Designing a nanobody against a PqqD family protein

The target is a PqqD family protein from Actinomycetes, or possibly one domain of it. The site is largely helical, with hydrophobic side chains flanked by acidic ones, and takes in adjoining strands and loops.

Target sequence: MRVRRAPVLDEVVRGEEAVVLVQGQILRVSALAHSVRELTADWTDLGDLAVALAARHGEPEGDPVELLRAVVADLEAAGLVETESPSQP

Starting nanobody: QVQLQESGGGLVQAGGSLRLSCAASGGTSRIIVMGWFRQAPGKEREFVAASNGWNGRTYYADSVRGRFTISRDNAKNTVYLEMNSLKPEDTAVYYCAAATALLVDIYDPDEYAFWGQGTQVTVSS

Predicted starting complex, target first:
Amino acid sequence: MRVRRAPVLDEVVRGEEAVVLVQGQILRVSALAHSVRELTADWTDLGDLAVALAARHGEPEGDPVELLRAVVADLEAAGLVETESPSQP
Amino acid sequence: QVQLQESGGGLVQAGGSLRLSCAASGGTSRIIVMGWFRQAPGKEREFVAASNGWNGRTYYADSVRGRFTISRDNAKNTVYLEMNSLKPEDTAVYYCAAATALLVDIYDPDEYAFWGQGTQVTVSS
């Protein structure tokens, strides 16, 4: 699985968080979500993303790839990132 | 779906202690923040304490700081609230709550996606 930040109309960074303008709505972006977007300007492998996030925020308890997959799914549903799954087995 | 199950509530005299537990199941990888809110009769639900599992930070309402301690066991997907020096004004239904990575304001109950059924804590004088 690869992840890329979704395009937004405008973005204002405030400290570790951000505010984005997308489809006429203002969305607040948490520090974790902002880090994911910063690290995924281009398509980024989920495993590489997990390593980069751990360098910024420390390692979570448990399987970091499994946890990040769930985070990415919630961010995608909110329109903050895009995902690309392998089309083949 | 994420489900939260509280335990440990009860009746205790002022000055006493209780330990609440909240176990999460189903889709627990989505949970970034776990915490506690409480609601006294006729009042709005208020923030008590929370633990962010990614940055390791803990947060407390001013009214409980120094008396309550939140802790988290990520391997068990369980959060605990140690309540010491209990006062009659701590009487309320205590709700476990959890939030995803979308949470921005840890104090805002509307940003928590998952809720338990609540456990009653009664502190008698």

Numbering is sequential along each chain, with no antibody scheme. All structures, and all verdicts on whether binding rises, falls or holds, are computed rather than measured.

Initially, the binder's CDR1 pairs R30 with target D74 and sets I32 against target V71. In CDR2, W54 lies on target L32, L53, P60 and L67, while CDR3 reaches target R28, S30, V71, D74 and A78. Each step makes substitutions in the binder and is compared with the working design, the best so far.

Problem 1. Is any binding benefit predicted from L102F with L103V?

Solution. None: the pair is a large liability. In CDR3, L102 rests on target A78 and L103 grazes target S30. The variant has no reliable binding pose. Phenylalanine may be too bulky here, but valine could equally be responsible.

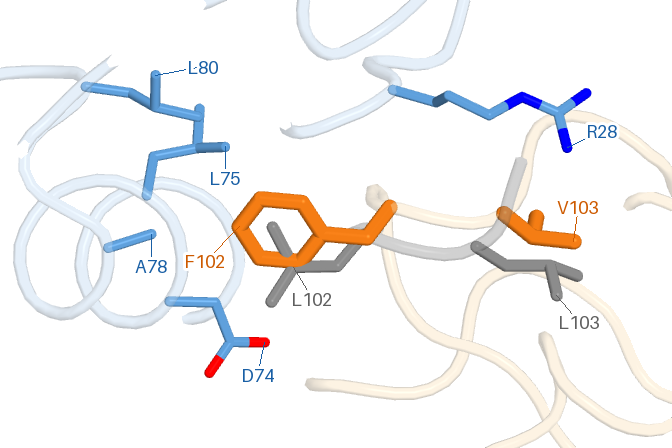
L102F and L103V near target R28, D74, L75, A78 and L80, with old side chains gray, new ones orange and target residues blue. Only one of the repeated predictions is pictured each time, with dashes for its possible hydrogen bonds; the text goes by what most predictions agree on, which may be fewer bonds.

Problem 2. Which direction does predicted affinity move with S29P?

Solution. Downward. S29 in CDR1 only brushes target E66, L67 and A70, yet with proline the pose becomes uncertain. Such light contacts do not explain the loss.

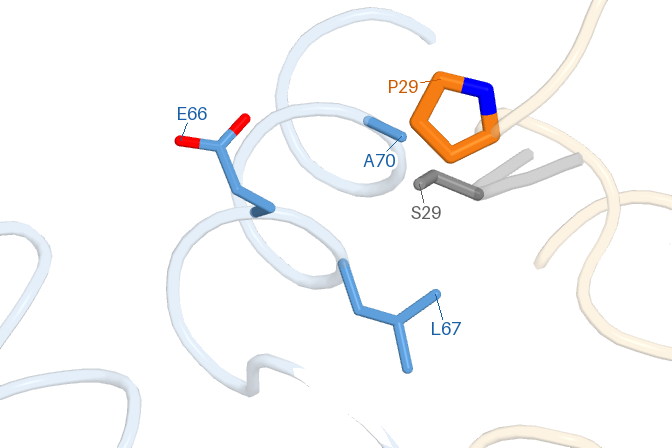
S29P beside target E66, L67 and A70.

Problem 3. In what direction, if any, would I32V with A101V move modelled binding?

Solution. Upward. V101 in CDR3 keeps alanine's backbone hydrogen bond to target S30 and extends its packing from target V71 to L32, A33 and L75 as well. The smaller V32 in CDR1 only skims target L32 and V71, while binder W54 gains contact with V71. Better filling of this hydrophobic patch is a plausible cause, though neither substitution is tested alone. Both enter the working design.

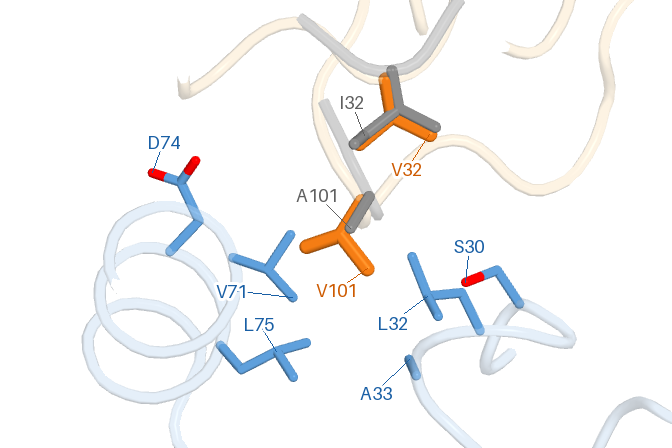
A101V and I32V among target S30, L32, A33, V71, D74 and L75.

Problem 4. Is the variant with L103V and D105N predicted to be the better binder?

Solution. No, far worse. These CDR3 residues make only glancing contact, L103 with target S30 and D105 with target R28, but no dependable pose remains. L103V has now appeared in two large losses, which casts suspicion on it without isolating it.

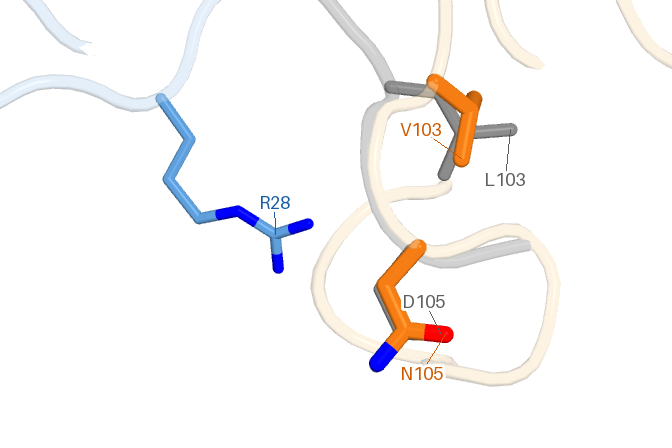
L103V and D105N near target R28, with the variant laid onto the earlier design's pose.

Problem 5. Does G53R bring any predicted binding benefit?

Solution. Yes, a large one. G53 in CDR2 makes a backbone-to-backbone hydrogen bond with target E61. Arginine keeps it, adds another to the E61 backbone and packs against target L67. Its long side chain, with a hydrocarbon stem and hydrogen-bonding tip, seems suited to this partly polar spot. R53 is carried forward.

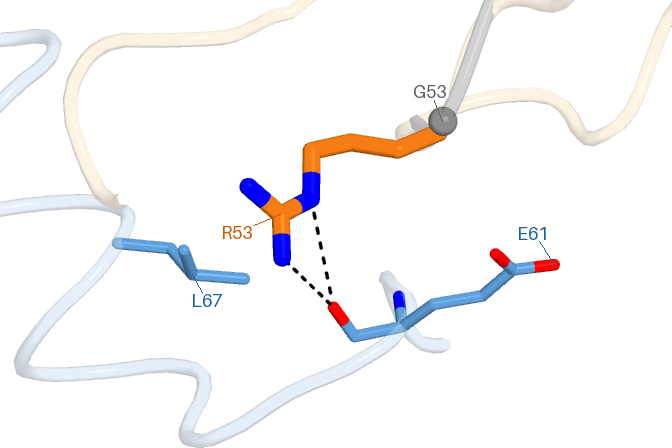
G53R with target E61 and L67.

Problem 6. Which way does computed affinity go with S29D and V104S?

Solution. Sharply downward. In the working design, S29 lies against target L67, and V104 in CDR3 against target R28 and S30. The variant finds no convincing pose. Serine offers less packing surface and aspartate brings charge beside a leucine, so either might contribute.

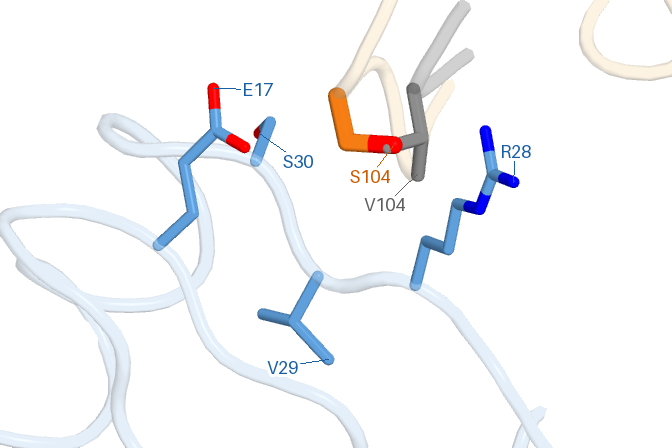
V104S near target E17, R28, V29 and S30.

Problem 7. In what direction, if any, would L103M with D105L shift predicted binding?

Solution. Downward. M103 grazes target S30 just as leucine does, and L105 packs against target R28, which aspartate hardly reaches. Closer contact thus brings no gain, perhaps because a negative charge near that arginine is lost.

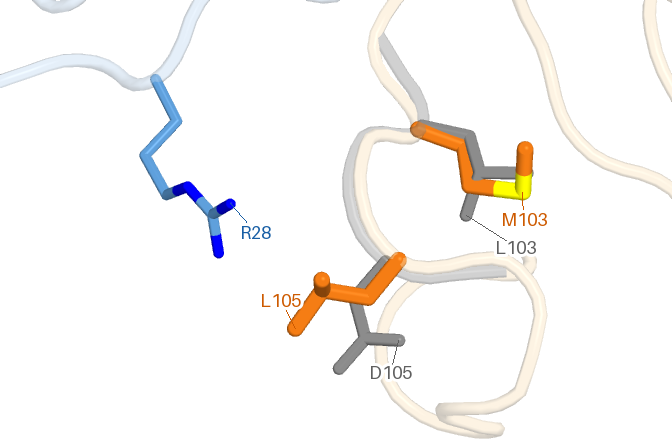
D105L and L103M near target R28.

Problem 8. Is the variant with S29K and V101M expected to bind better?

Solution. No, much worse. S29 contacts target L67, and V101 nestles among target L32, A33, V71 and L75. With both lengthened, the pose is unreliable. Methionine may overfill the patch, although lysine's part is unknown.

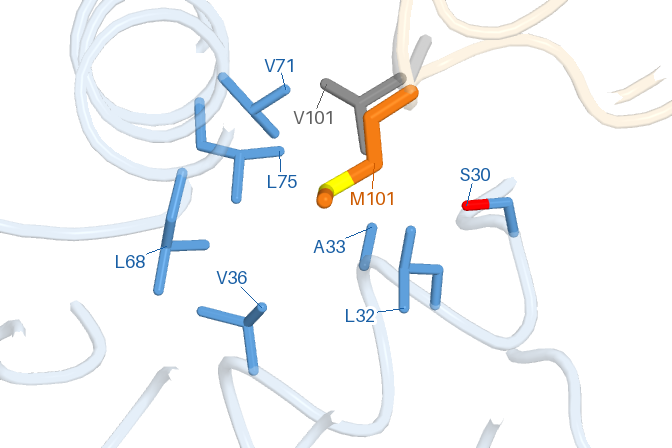
V101M among target S30, L32, A33, V36, L68, V71 and L75.

Problem 9. Any predicted benefit from S29F with V101I?

Solution. None; this is a severe liability. The same contacts are at stake, and again no credible pose emerges. Isoleucine adds just one carbon to valine, so either that space is tight or phenylalanine fits poorly by target L67.

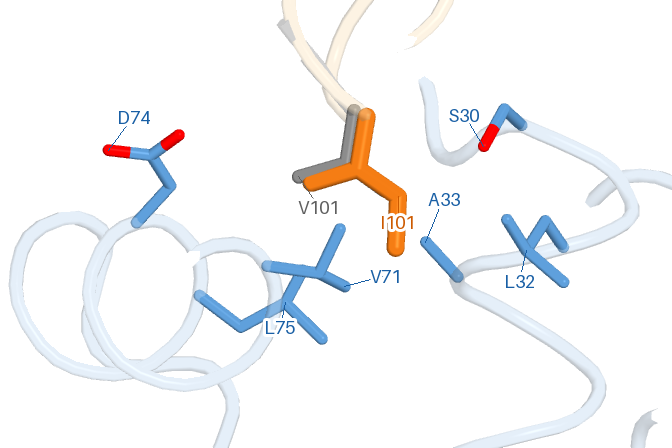
V101I among target S30, L32, A33, V71, D74 and L75.

Problem 10. Where does modelled affinity move with R30K and D105G?

Solution. Far downward. R30 forms a salt bridge with target D74, and D105 lies at the edge of target R28. The variant cannot be placed with confidence. Since lysine preserves the charge, glycine loosening CDR3 is a possible cause, though unproven.

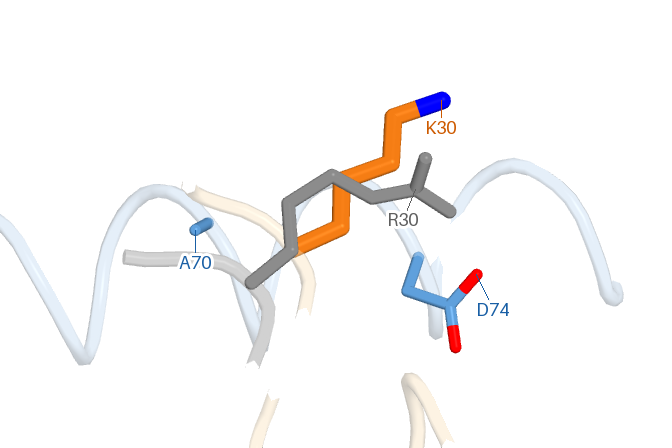
R30K near target A70 and D74.

Problem 11. In what direction, if any, is R53S predicted to move binding?

Solution. Steeply downward. R53 hydrogen-bonds to the backbone of target E61 and leans on target L67; with serine, the pose is in doubt. This lone substitution suggests that a short polar side chain cannot match arginine's reach.

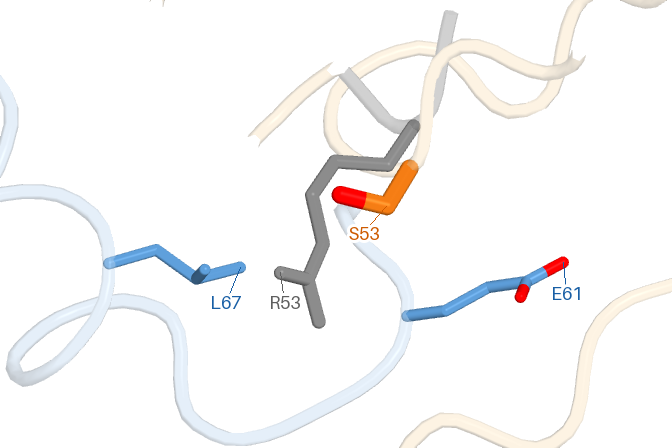
R53S beside target E61 and L67.

Problem 12. Is the variant with S29D and W54Y predicted to bind more strongly?

Solution. No, more weakly. D29 retains serine's contact with target L67. Y54 keeps tryptophan's packing on target L32, P60 and V71 but loses L53, L67 and L68, and binder R53 loses its backbone-to-backbone bond with target E61. The smaller ring probably covers too little, though aspartate may also cost something.

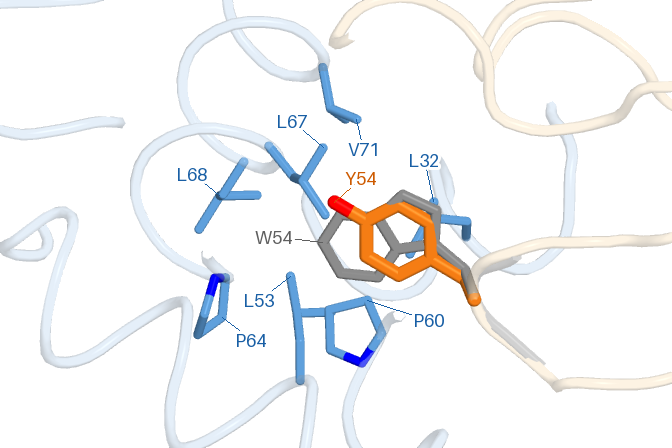
W54Y among target L32, L53, P60, P64, L67, L68 and V71.

Problem 13. Is there any binding benefit from S29P with A99G?

Solution. Yes, a predicted benefit. P29 packs against target E66 as well as L67, while position 99 in CDR3 has no lasting target contact before or after. Proline alone hurt in step 2, so the difference may lie in G99 or in the substitutions adopted since. Both join the working design.

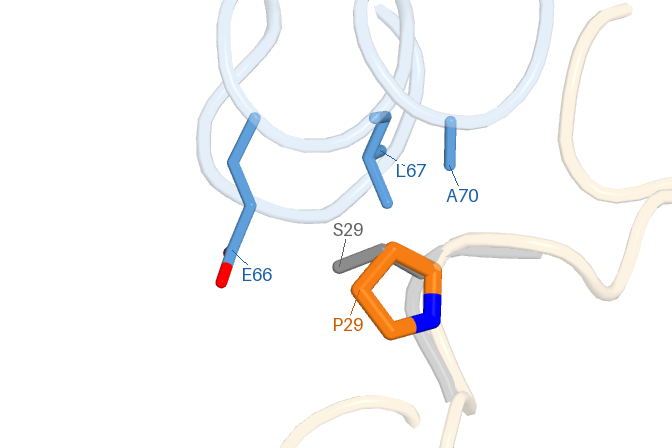
S29P against target E66, L67 and A70.

Problem 14. Which direction does predicted affinity take with V101P and V104T?

Solution. Downward, by a wide margin, with no trustworthy pose. V101 hydrogen-bonds through its backbone to target S30, and proline lacks the amide hydrogen such a bond may need. Threonine also adds polarity where V104 packs on target R28, V29 and S30.

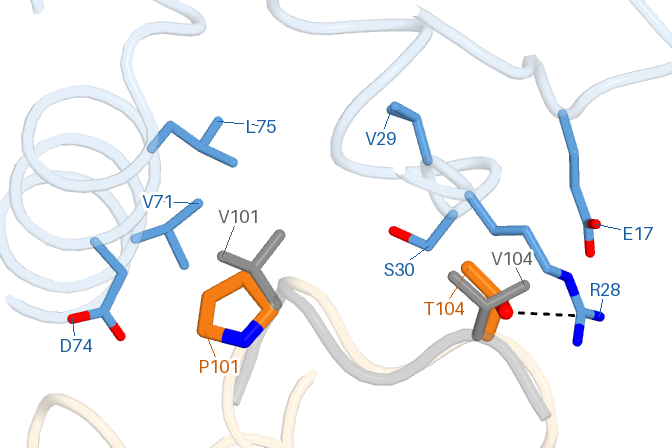
V101P and V104T near target E17, R28, V29, S30, V71, D74 and L75.

Problem 15. In what direction, if any, would R53F with W54V move computed binding?

Solution. Strongly downward. Phenylalanine lacks the polar tip that R53 offers near target E61, and valine is much smaller than the W54 ring spanning target L32, P60, L67, L68 and V71. Either could explain why the pose is unresolved.

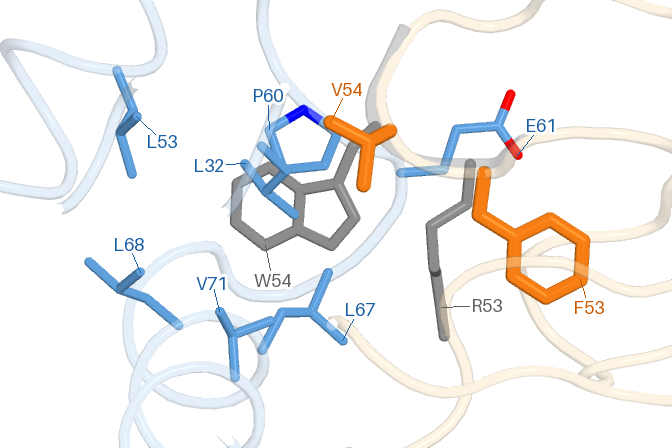
W54V and R53F near target L32, L53, P60, E61, L67, L68 and V71, with the variant laid onto the earlier design's pose.

Problem 16. Is the variant with P29D and V32L the better predicted binder?

Solution. No, it is worse. D29 still meets target L67 but puts negative charge near target E66, where proline packs. L32 trades valine's contact with target L32 for L67 and V71. Binder R53 loses its hydrogen bond to target E61, and W54 its contact with V71. Repulsion and crowding are both plausible.

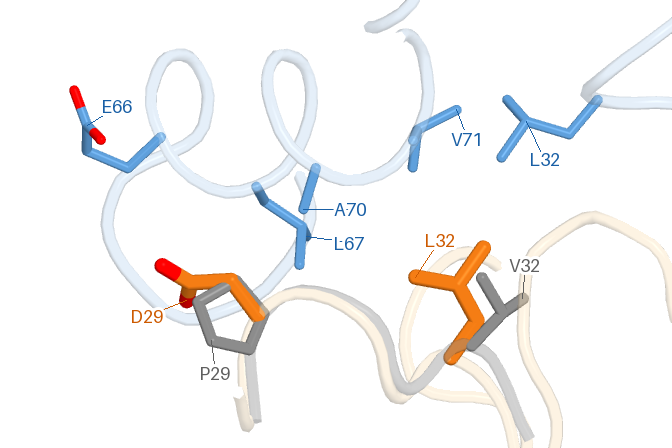
P29D and V32L near target L32, E66, L67, A70 and V71.

Problem 17. Do R53T and L102R offer any predicted benefit?

Solution. None; they are a major liability, leaving no secure pose. Threonine, like serine, may be too short to bridge target E61 and L67, while R102 puts a charge where leucine meets nonpolar target A78.

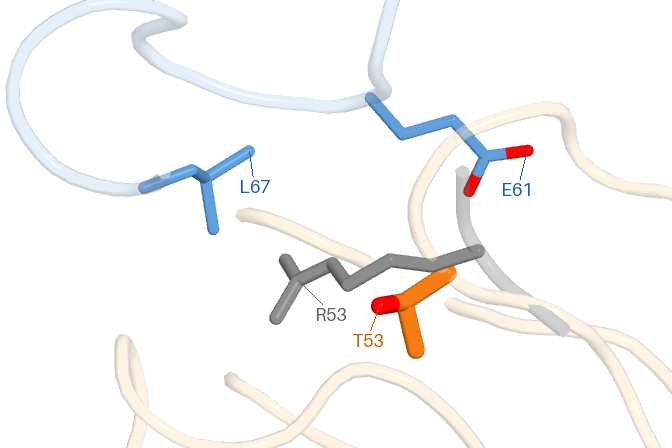
R53T beside target E61 and L67.

Problem 18. Which way is affinity expected to move with R30K and R57K?

Solution. Downward. K30 preserves the salt bridge with target D74. In CDR2, however, R57 pairs with target E16 in the working design, and K57 makes no stable contact. Binder T100 also loses its packing on D74. Charge alone seems insufficient, though the two lysines cannot be judged separately.

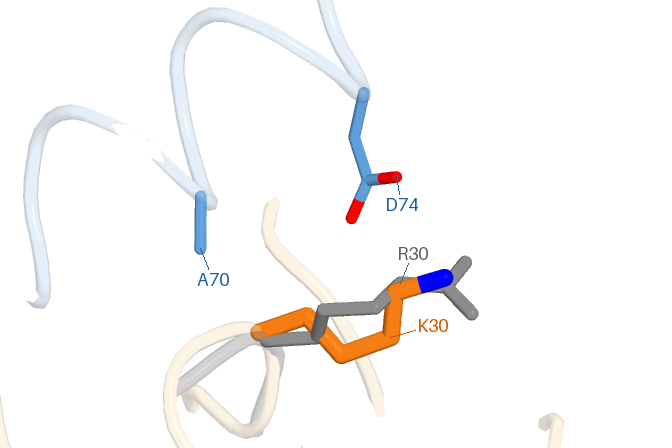
R30K near target A70 and D74.

The best design overall comes from step 13 and carries S29P, I32V, G53R, A99G and A101V. It has a confidently modelled interface and is predicted to bind far better than the start.

Final nanobody: QVQLQESGGGLVQAGGSLRLSCAASGGTPRIVVMGWFRQAPGKEREFVAASNRWNGRTYYADSVRGRFTISRDNAKNTVYLEMNSLKPEDTAVYYCAAGTVLLVDIYDPDEYAFWGQGTQVTVSS

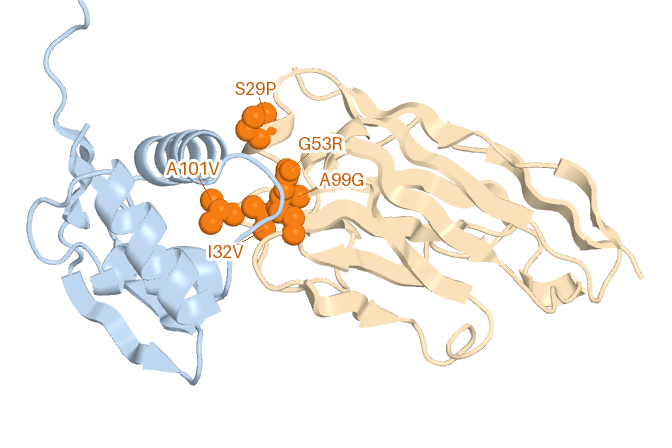
The final complex, with the target pale blue, the binder pale orange and side chains that differ from the start as orange spheres.

What, then, does this target want? At the hydrophobic center, the predictions favor a broad tryptophan at binder position 54 and a compact valine at 101, whose backbone bonds to target S30, with V32 alongside. Nonpolar L102 and V104 extend the packing to target A78 and to R28, V29 and S30. Around this center they favor arginines: R53, the clearest single gain, at the backbone of target E61, R30 at D74 and R57 at E16. Binder T100 also meets target D74, and framework N74 hydrogen-bonds to target E61. Proline at 29 is favored only in the final context, alongside G99.

The predictions discourage smaller side chains at 54, short ones at 53, larger ones or proline at 101, polar ones at 104, negative charge near target E66, and replacing L103 or D105 despite their light contacts. Most of these cautions rest on paired substitutions, so they are less certain than the preference for R53.